Designing an antibody Fv against ribosomal protein bL19

The target is large ribosomal subunit protein bL19 from Thermus: MNRGALIKLVESRYVRTDLPEFRPGDTVRVSYKVKEGNRTRIQDFEGIVIRIRRNGFNTTFTVRKVSYGVGVERIFPLHSPLIQKIDIVQRGRARRAKLYFIRNLSDREIRRKLRADRKRIDQDRAAERAAKEEAQKAQEPKASQE

The starting Fv, with its heavy (H:) and light (L:) chains each numbered sequentially: VH: QVQLTESGPGLVAPSQSLSITCTVSGFSLTNDDYHWVRQPPGKGLEWLVVILENGKELYNSALKSRLSISKDNSKSQVFLKMNSLQTDDTAMYYCARDESMEYWGQGTTLTVSS VL: DIELTQSPATLSVTPGDSVSLSCRASQSVGSYLHWYQQKSHESPRLLIKYANTLVSGIPSRFSGSGSGTDFTLSINSVETEDFGMYFCQQSLGSPPTFGGGTKLEIK

Modelled complex:
Amino acid sequence: MNRGALIKLVESRYVRTDLPEFRPGDTVRVSYKVKEGNRTRIQDFEGIVIRIRRNGFNTTFTVRKVSYGVGVERIFPLHSPLIQKIDIVQRGRARRAKLYFIRNLSDREIRRKLRADRKRIDQDRAAERAAKEEAQKAQEPKASQE
Amino acid sequence: QVQLTESGPGLVAPSQSLSITCTVSGFSLTNDDYHWVRQPPGKGLEWLVVILENGKELYNSALKSRLSISKDNSKSQVFLKMNSLQTDDTAMYYCARDESMEYWGQGTTLTVSS
Amino acid sequence: DIELTQSPATLSVTPGDSVSLSCRASQSVGSYLHWYQQKSHESPRLLIKYANTLVSGIPSRFSGSGSGTDFTLSINSVETEDFGMYFCQQSLGSPPTFGGGTKLEIK
């Protein structure tokens, strides 16, 4: 057994499957744990995903926001246990996998280039509606059929 | 729980300098932004300055010549200095933490009066 | 500076009413708009961050909406503890700025 295969086998046991699917161009809110001494608190970082660097267990993604007129970027390891959750704030349409050009654009220009991805938004809404209907069916008595 | 406590001189004569301190309970200063905001009696909030987690400082342009911000990570303290005080600098002075200013201190009153 | 205009300046209501407070920015702030409550002689208290995210510990009767230049804070079924001042604040531009506030008072 070669060393690379052994490493990948060990890493597969720590891959997270509880996070939503997202793409470059989506706006996400990353809630992550910050440890300071014996305390843990949750800190949010909300911005546009500008890159996903896929590398198996070592996959990272970069989120960019603007604070006080200053661009702020953070790189998150996707499978880090320090990520408590990721919320999808907005689905954005992007033609590229790397959105570094956003660094040089105004908010208006960014909105024009990353227009809402209606297809994925409609898919999210359809999935939410189906989940509500499934929950309602589970609560209905079978006696109503007769 | 995060706690912020401001301390300052209370009463200062015109043309003097203000030095006020924000003490942050139980946290390192290295992971967040820290703001100073003031509120004159009966008026709205006025943002003064922020020190970002990376050390960059951003100032209210109207007051920039009179303000400085600094921090001491070992003491978990953020400092505001303001020069050439005038009576219209009379206000409650708050420190606040984070971009959305989720955590605020109780404030410290500054009165500038002869 | 990005100016935030809040309306109405004063809103007189009876407990149980539902209300909406407006904040309009002089230029787009995206979703970088936050809402605060300030009661007399207290520090501001964050209610909503990033336009629509309810802060932990804030009652669910509070909600936020909007993006760009037009933002709304909604309070469904106002309670007696909700009376006080409400401010919006933008964090996109430099400097960050606050609105002038809306006073929510008992009719």

All structures and outcomes here are computed predictions, untested by experiment.

1. The first mutant carries H:D32E, L:Y32G, L:G93I and L:S94K, and is predicted to bind far less readily than the starting design, our template. In the template, H:D32 forms a salt bridge with target R41 and a hydrogen bond with Q43 (target residues take no prefix), while L:Y32 lies against K65 and V66. The mutant cannot be placed reliably on the target, so its contacts offer no explanation. The template stays.

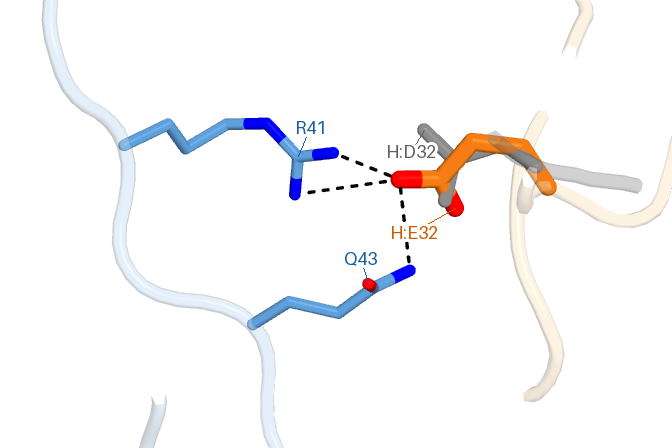
H:D32E near target R41 and Q43, with the old side chain in gray, the new one in orange and target residues in blue. Each close-up shows one of several predicted models, with close polar atoms joined by dashes; a bond that most other predictions lack is treated as absent in the text.

2. The predicted binding of the H:D98E, L:K49Y, L:S94R mutant roughly parallels the template's. The longer H:E98 reaches R41 for a salt bridge, and L:R94 rests against Y68. However, L:Y49 offers D44 a hydrogen bond in place of a salt bridge, and H:N31 loses its bond to E36. Gains and losses plausibly cancel, and the mutations are not kept.

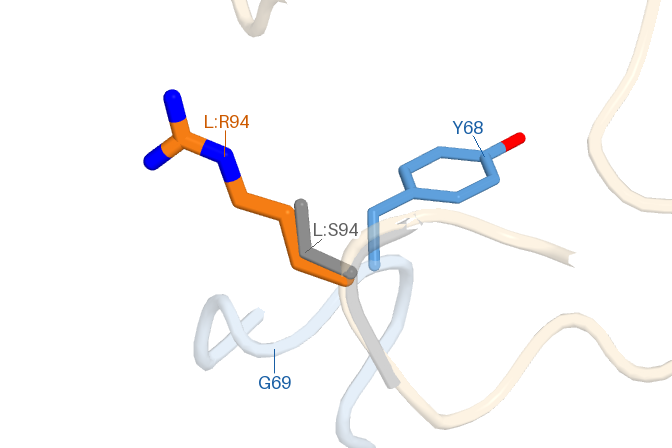
L:S94R beside target Y68 and G69.

3. Once H:D32Y, L:Y32S and L:L92M are introduced, the modelled interaction strengthens. In CDR-L3, L:M92 retains leucine's packing against V66 and backbone bond to G69, and adds a backbone bond to Y68. The small L:S32 only grazes V66, perhaps letting the neighboring loop settle. H:Y32 gives up the bonds to R41 and Q43, but H:D98 takes over the salt bridge, and H:D33 gains a hydrogen bond to Y68. Better anchoring of Y68 may explain the gain. This mutant becomes the template.

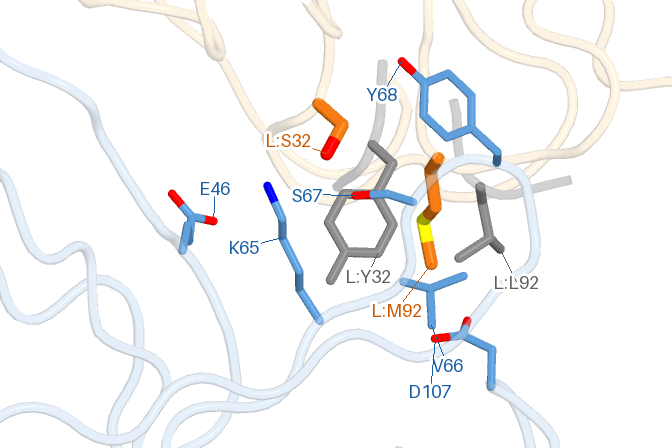
L:L92M and L:Y32S, with target residues including K65, V66, S67 and Y68.

4. Judged against the new template, the H:L52A, L:S91R, L:G93S mutant has a looser predicted hold. Alanine loses the contact H:L52 makes with Y68. L:R91 keeps its backbone bond to Y68 and adds packing, but L:M92 loses its own bond there, and L:S93 stays peripheral. A disturbed pocket around the tyrosine is a likely cause. The template is retained.

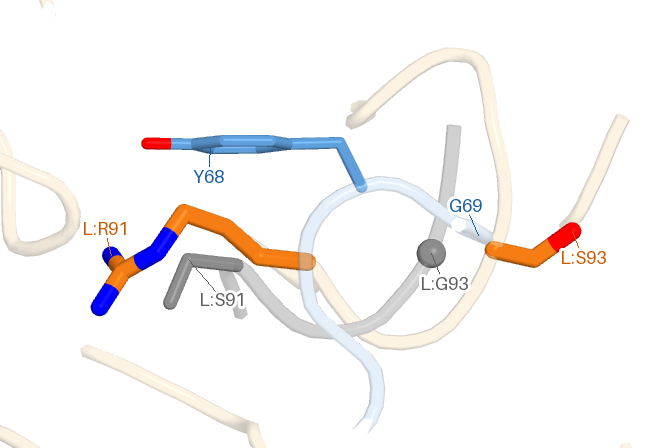
L:S91R and L:G93S next to target Y68 and G69.

5. With H:L52R and L:S91K, the binder is expected to bind less readily. Both new side chains lie against Y68, and the backbone bond from L:91 survives, but H:D33 loses its hydrogen bond to the tyrosine. Two long cations may suit this pocket less well than leucine and serine do. Neither is carried forward.

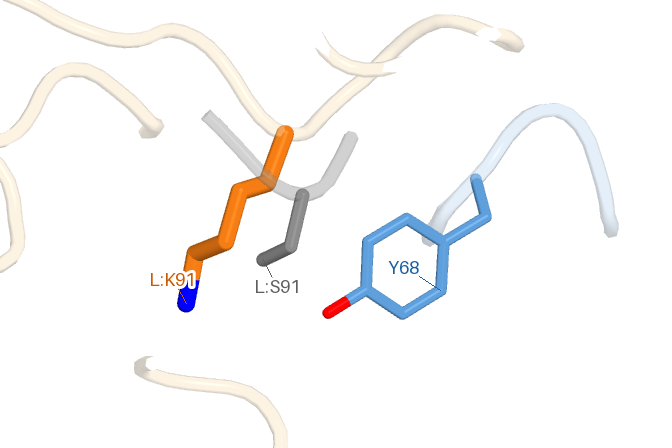
L:S91K with target Y68.

6. In predicted binding, the H:Y32F, H:E53D, L:K49Q, L:V55E mutant outperforms the template. L:K49 holds a positive charge near R41; neutral glutamine removes it, keeps the hydrogen bond to the I42 backbone, and adds bonds to Q43 and the D44 backbone. L:E55 forms a salt bridge with R41 where valine has no lasting contact, although H:D98 loses its own. Neither new heavy-chain residue steadily touches the target, so a better charge match around R41 is the likeliest reason, though no mutation is isolated. All four enter the template.

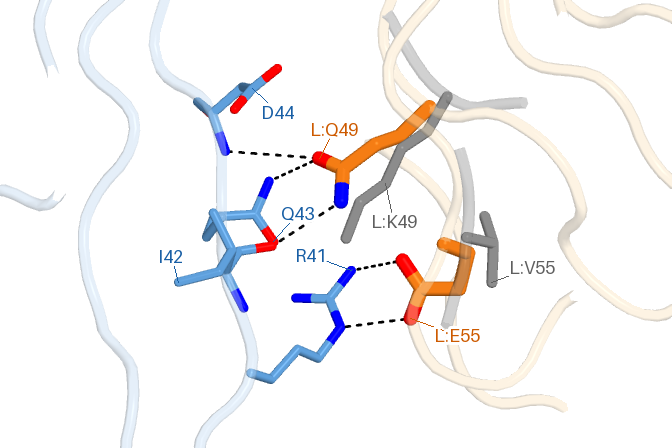
L:K49Q and L:V55E along target R41, I42, Q43 and D44.

7. Once H:L58V and L:P96V are introduced, the computed interaction strengthens. Both valines keep their predecessors' partners: Y68 and V70 for H:V58, and Y68 for L:V96. The new contacts appear nearby, where H:V50 meets Y68 and H:K56 meets V70. The pair may let the pocket close more snugly while staying hydrophobic. This mutant is now the template.

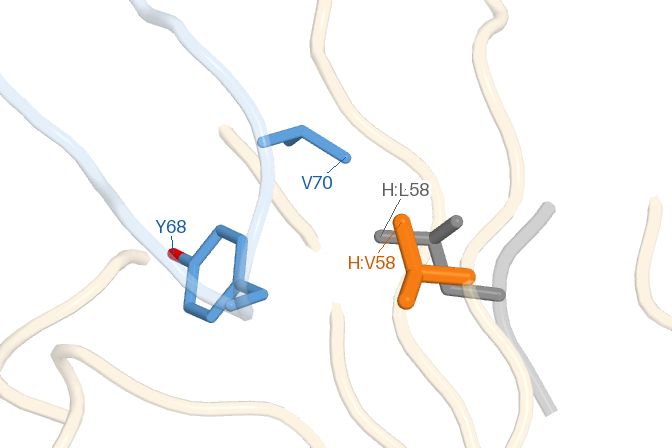
H:L58V beside target Y68 and V70.

8. Compared with the template, the H:R97K, H:E102S, L:S56M, L:S94M mutant has a predicted hold neither clearly firmer nor looser. H:K97 preserves the salt bridge to E36. H:S102 loses the one to R41, but H:D98 supplies another, and the methionines L:M56 and L:M94 lean on R41 and Y68 respectively. These exchanges seem to balance, and the template is unchanged.

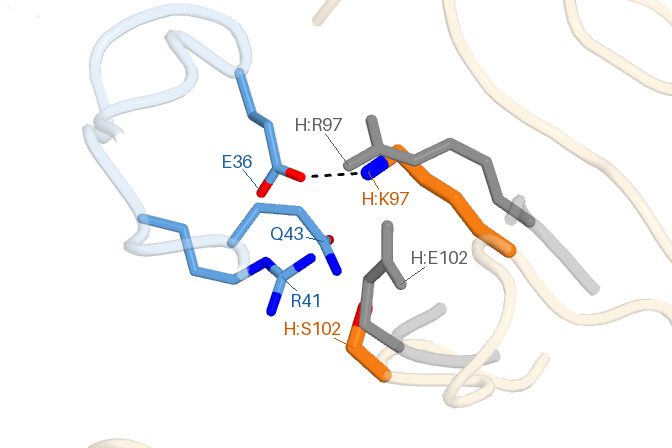
H:R97K and H:E102S near target E36, R41 and Q43.

9. Given H:L52Y, H:E99W, H:E102Q and L:G93S, the binder is predicted to bind far less readily. No trustworthy complex emerges, so we can reason only from the template. There H:E99 pairs with K65 and hydrogen-bonds to S67 and Y68, H:E102 pairs with R41, and H:L52 touches Y68. Removing two acids while crowding Y68 with large rings could well disrupt the site. The mutant is dropped.

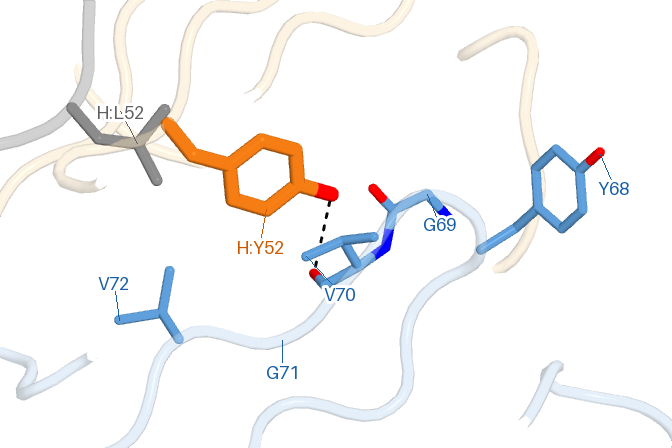
H:L52Y with the target stretch from Y68 to V72.

10. The H:D98K, L:Y50N mutant underperforms the template in modelled binding. H:K98 gains a hydrogen bond to Q43, but L:Q49 loses its bonds to I42, Q43 and D44. L:N50 keeps the backbone bond to R29 without the tyrosine's packing against D44. Either the intruding lysine or the missing ring might unseat L:Q49 from this strand. Neither mutation is kept.

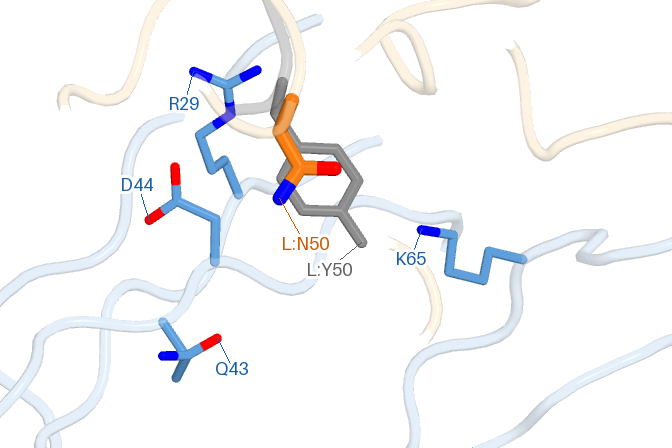
L:Y50N among target R29, Q43, D44 and K65.

11. Once H:V58G, H:R97F and L:S94Q are introduced, the predicted interaction weakens sharply. Glycine has no side chain to cover Y68 and V70, and phenylalanine cannot replace the salt bridge to E36. The binder shifts, and H:Y103 no longer packs against E36. L:Q94 does reach Y68, but this apparently cannot offset losses in two parts of the site. The template stands.

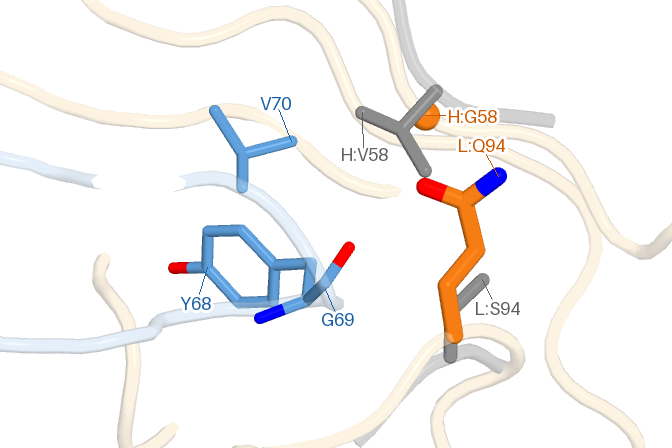
L:S94Q and H:V58G around target Y68, G69 and V70.

12. Judged against the template, the L:S94I, L:V96T mutant has about the same computed hold. L:I94 gains packing against G69, while the more polar L:T96 loses steady contact with Y68, and H:D33 stops packing there too. The gain at the rim may compensate for the loss in the pocket. The template is kept.

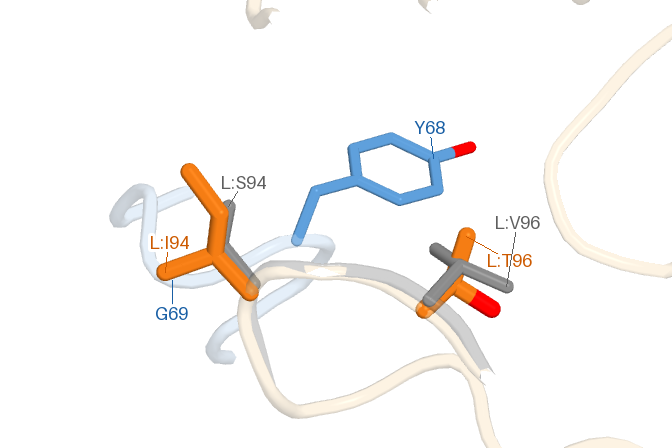
L:S94I and L:V96T by target Y68 and G69.

13. Carrying H:L52Y, H:E102M, L:E55P and L:S91P, the binder is expected to bind much less readily. H:Y52 still touches Y68 and adds a hydrogen bond to the S67 backbone, and L:P91 keeps its backbone bond. But R41 loses both glutamate partners, with only H:D98 stepping in. The binder moves, and L:Q49 lets go of its strand. The lost charge pairing probably contributes, and the mutant is set aside.

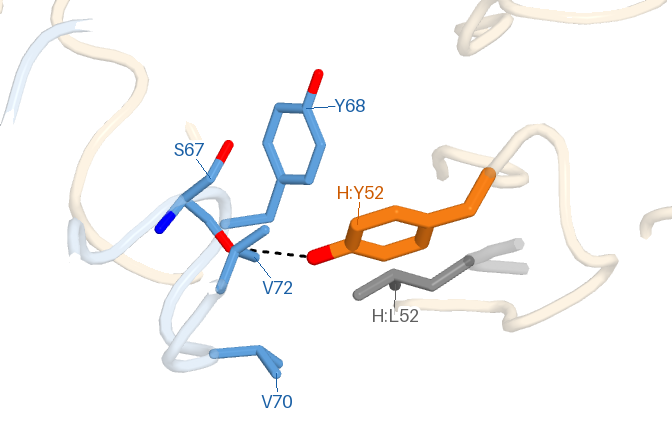
H:L52Y with target S67, Y68, V70 and V72.

14. The predicted binding of the H:S100G, H:E102G, L:S31D, L:G93M mutant falls short of the template's. L:D31 trades serine's hydrogen bond to E46 for a salt bridge with R29, which leaves it near the like charge of E46. H:G102 cannot pair with R41, and although H:D98 again does so, L:Q49 loses its bonds to Q43 and D44. Repulsion and a more flexible CDR-H3 may both play a part. The template stays.

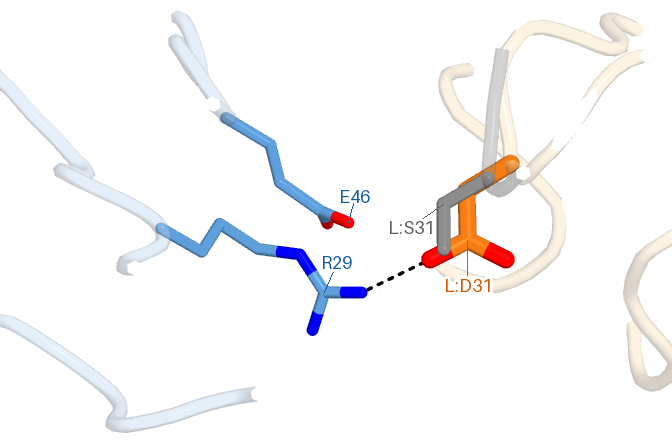
L:S31D near target R29 and E46.

15. Once L:Y50E and L:G93D are introduced, the modelled interaction persists essentially unaltered. L:E50 maintains the tyrosine's contacts with R29 and D44 and adds a salt bridge to K65. L:D93 merely brushes the target, and L:M92 loses its packing against V66. That loss, or the cost of placing an acid by D44, may cancel the new bridge. Neither mutation is adopted.

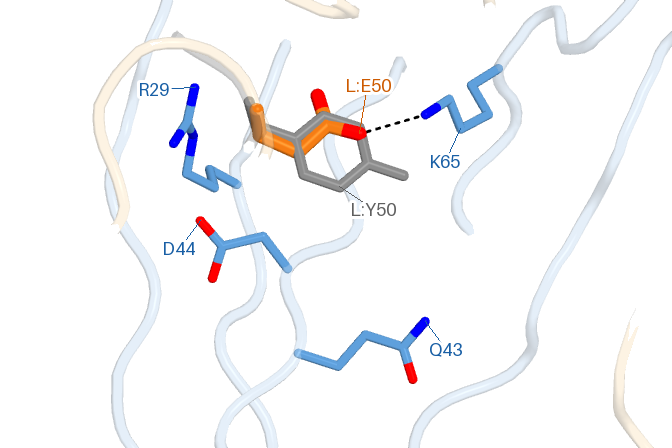
L:Y50E among target R29, Q43, D44 and K65.

16. Set against the template, the L:S31R, L:E55V mutant has a looser predicted hold. L:R31 mirrors the aspartate of mutant 14, pairing with E46 but sitting near the like charge of R29. The return to L:V55 removes a salt bridge to R41, the binder shifts, and L:Q49 loses bonds to I42 and Q43. Either mutation could be responsible, and both are discarded.

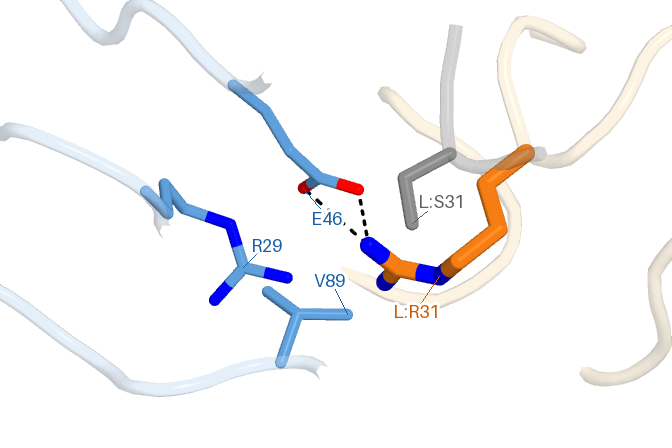
L:S31R with target R29, E46 and V89.

17. With H:L52Y, H:E102Y, L:S91N and L:S94G, the binder is predicted to bind far less readily. Its position on the target is too uncertain for new contacts to be read. In the template, H:L52 and L:S91 both engage Y68 and H:E102 pairs with R41, so added bulk and a lost charge are plausible causes. The template remains.

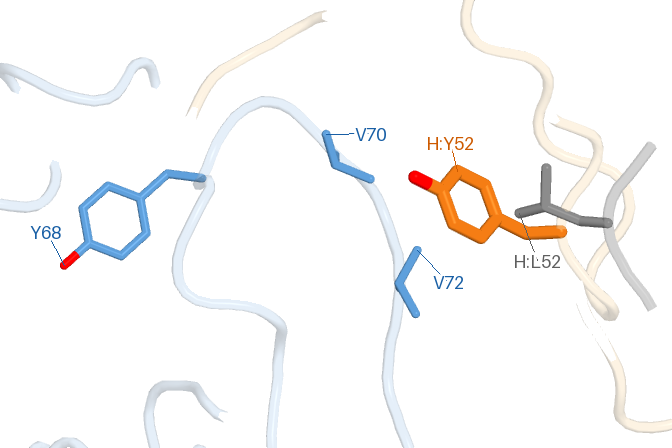
H:L52Y near target Y68, V70 and V72.

The best design is mutant 7, predicted to bind far better than the start. It carries H:D32F, H:E53D, H:L58V, L:Y32S, L:K49Q, L:V55E, L:L92M and L:P96V.

Its sequence: VH: QVQLTESGPGLVAPSQSLSITCTVSGFSLTNFDYHWVRQPPGKGLEWLVVILDNGKEVYNSALKSRLSISKDNSKSQVFLKMNSLQTDDTAMYYCARDESMEYWGQGTTLTVSS VL: DIELTQSPATLSVTPGDSVSLSCRASQSVGSSLHWYQQKSHESPRLLIQYANTLESGIPSRFSGSGSGTDFTLSINSVETEDFGMYFCQQSMGSPVTFGGGTKLEIK

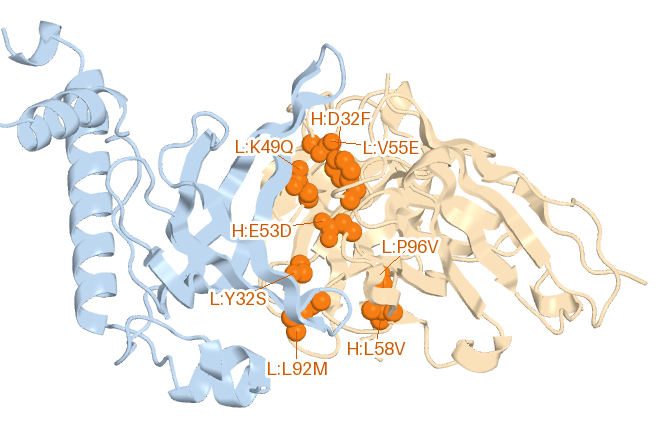
The final complex, with the target in pale blue, the binder in pale orange and side chains that differ from the start as orange spheres.

The predictions favor a close-fitting pocket for target Y68. Medium-sized aliphatic side chains line it at H:50, H:52, H:58 and L:96, while H:D33 and H:H35 supply hydrogen bonds. L:S91 and L:M92 hold the target loop backbone to backbone, and the acidic H:E99 engages K65 and S67 beside it.

Along the strand from R41 to D44, they favor acids at L:55 and H:102 facing R41, and a neutral amide at L:49. Nearby, E36 is met by H:Y103 and a basic residue at H:97, either arginine or lysine. A small, neutral hydrogen-bonding residue appears to suit L:31, where either charge finds a repelling neighbor in R29 or E46.

The predictions disfavor stripping R41 of its acidic partners, dislodging L:Q49, and hollowing out or crowding the Y68 pocket. Every mutant that replaces H:L52 or L:S91 fares worse, though always alongside other mutations, so these preferences are inferences from combinations.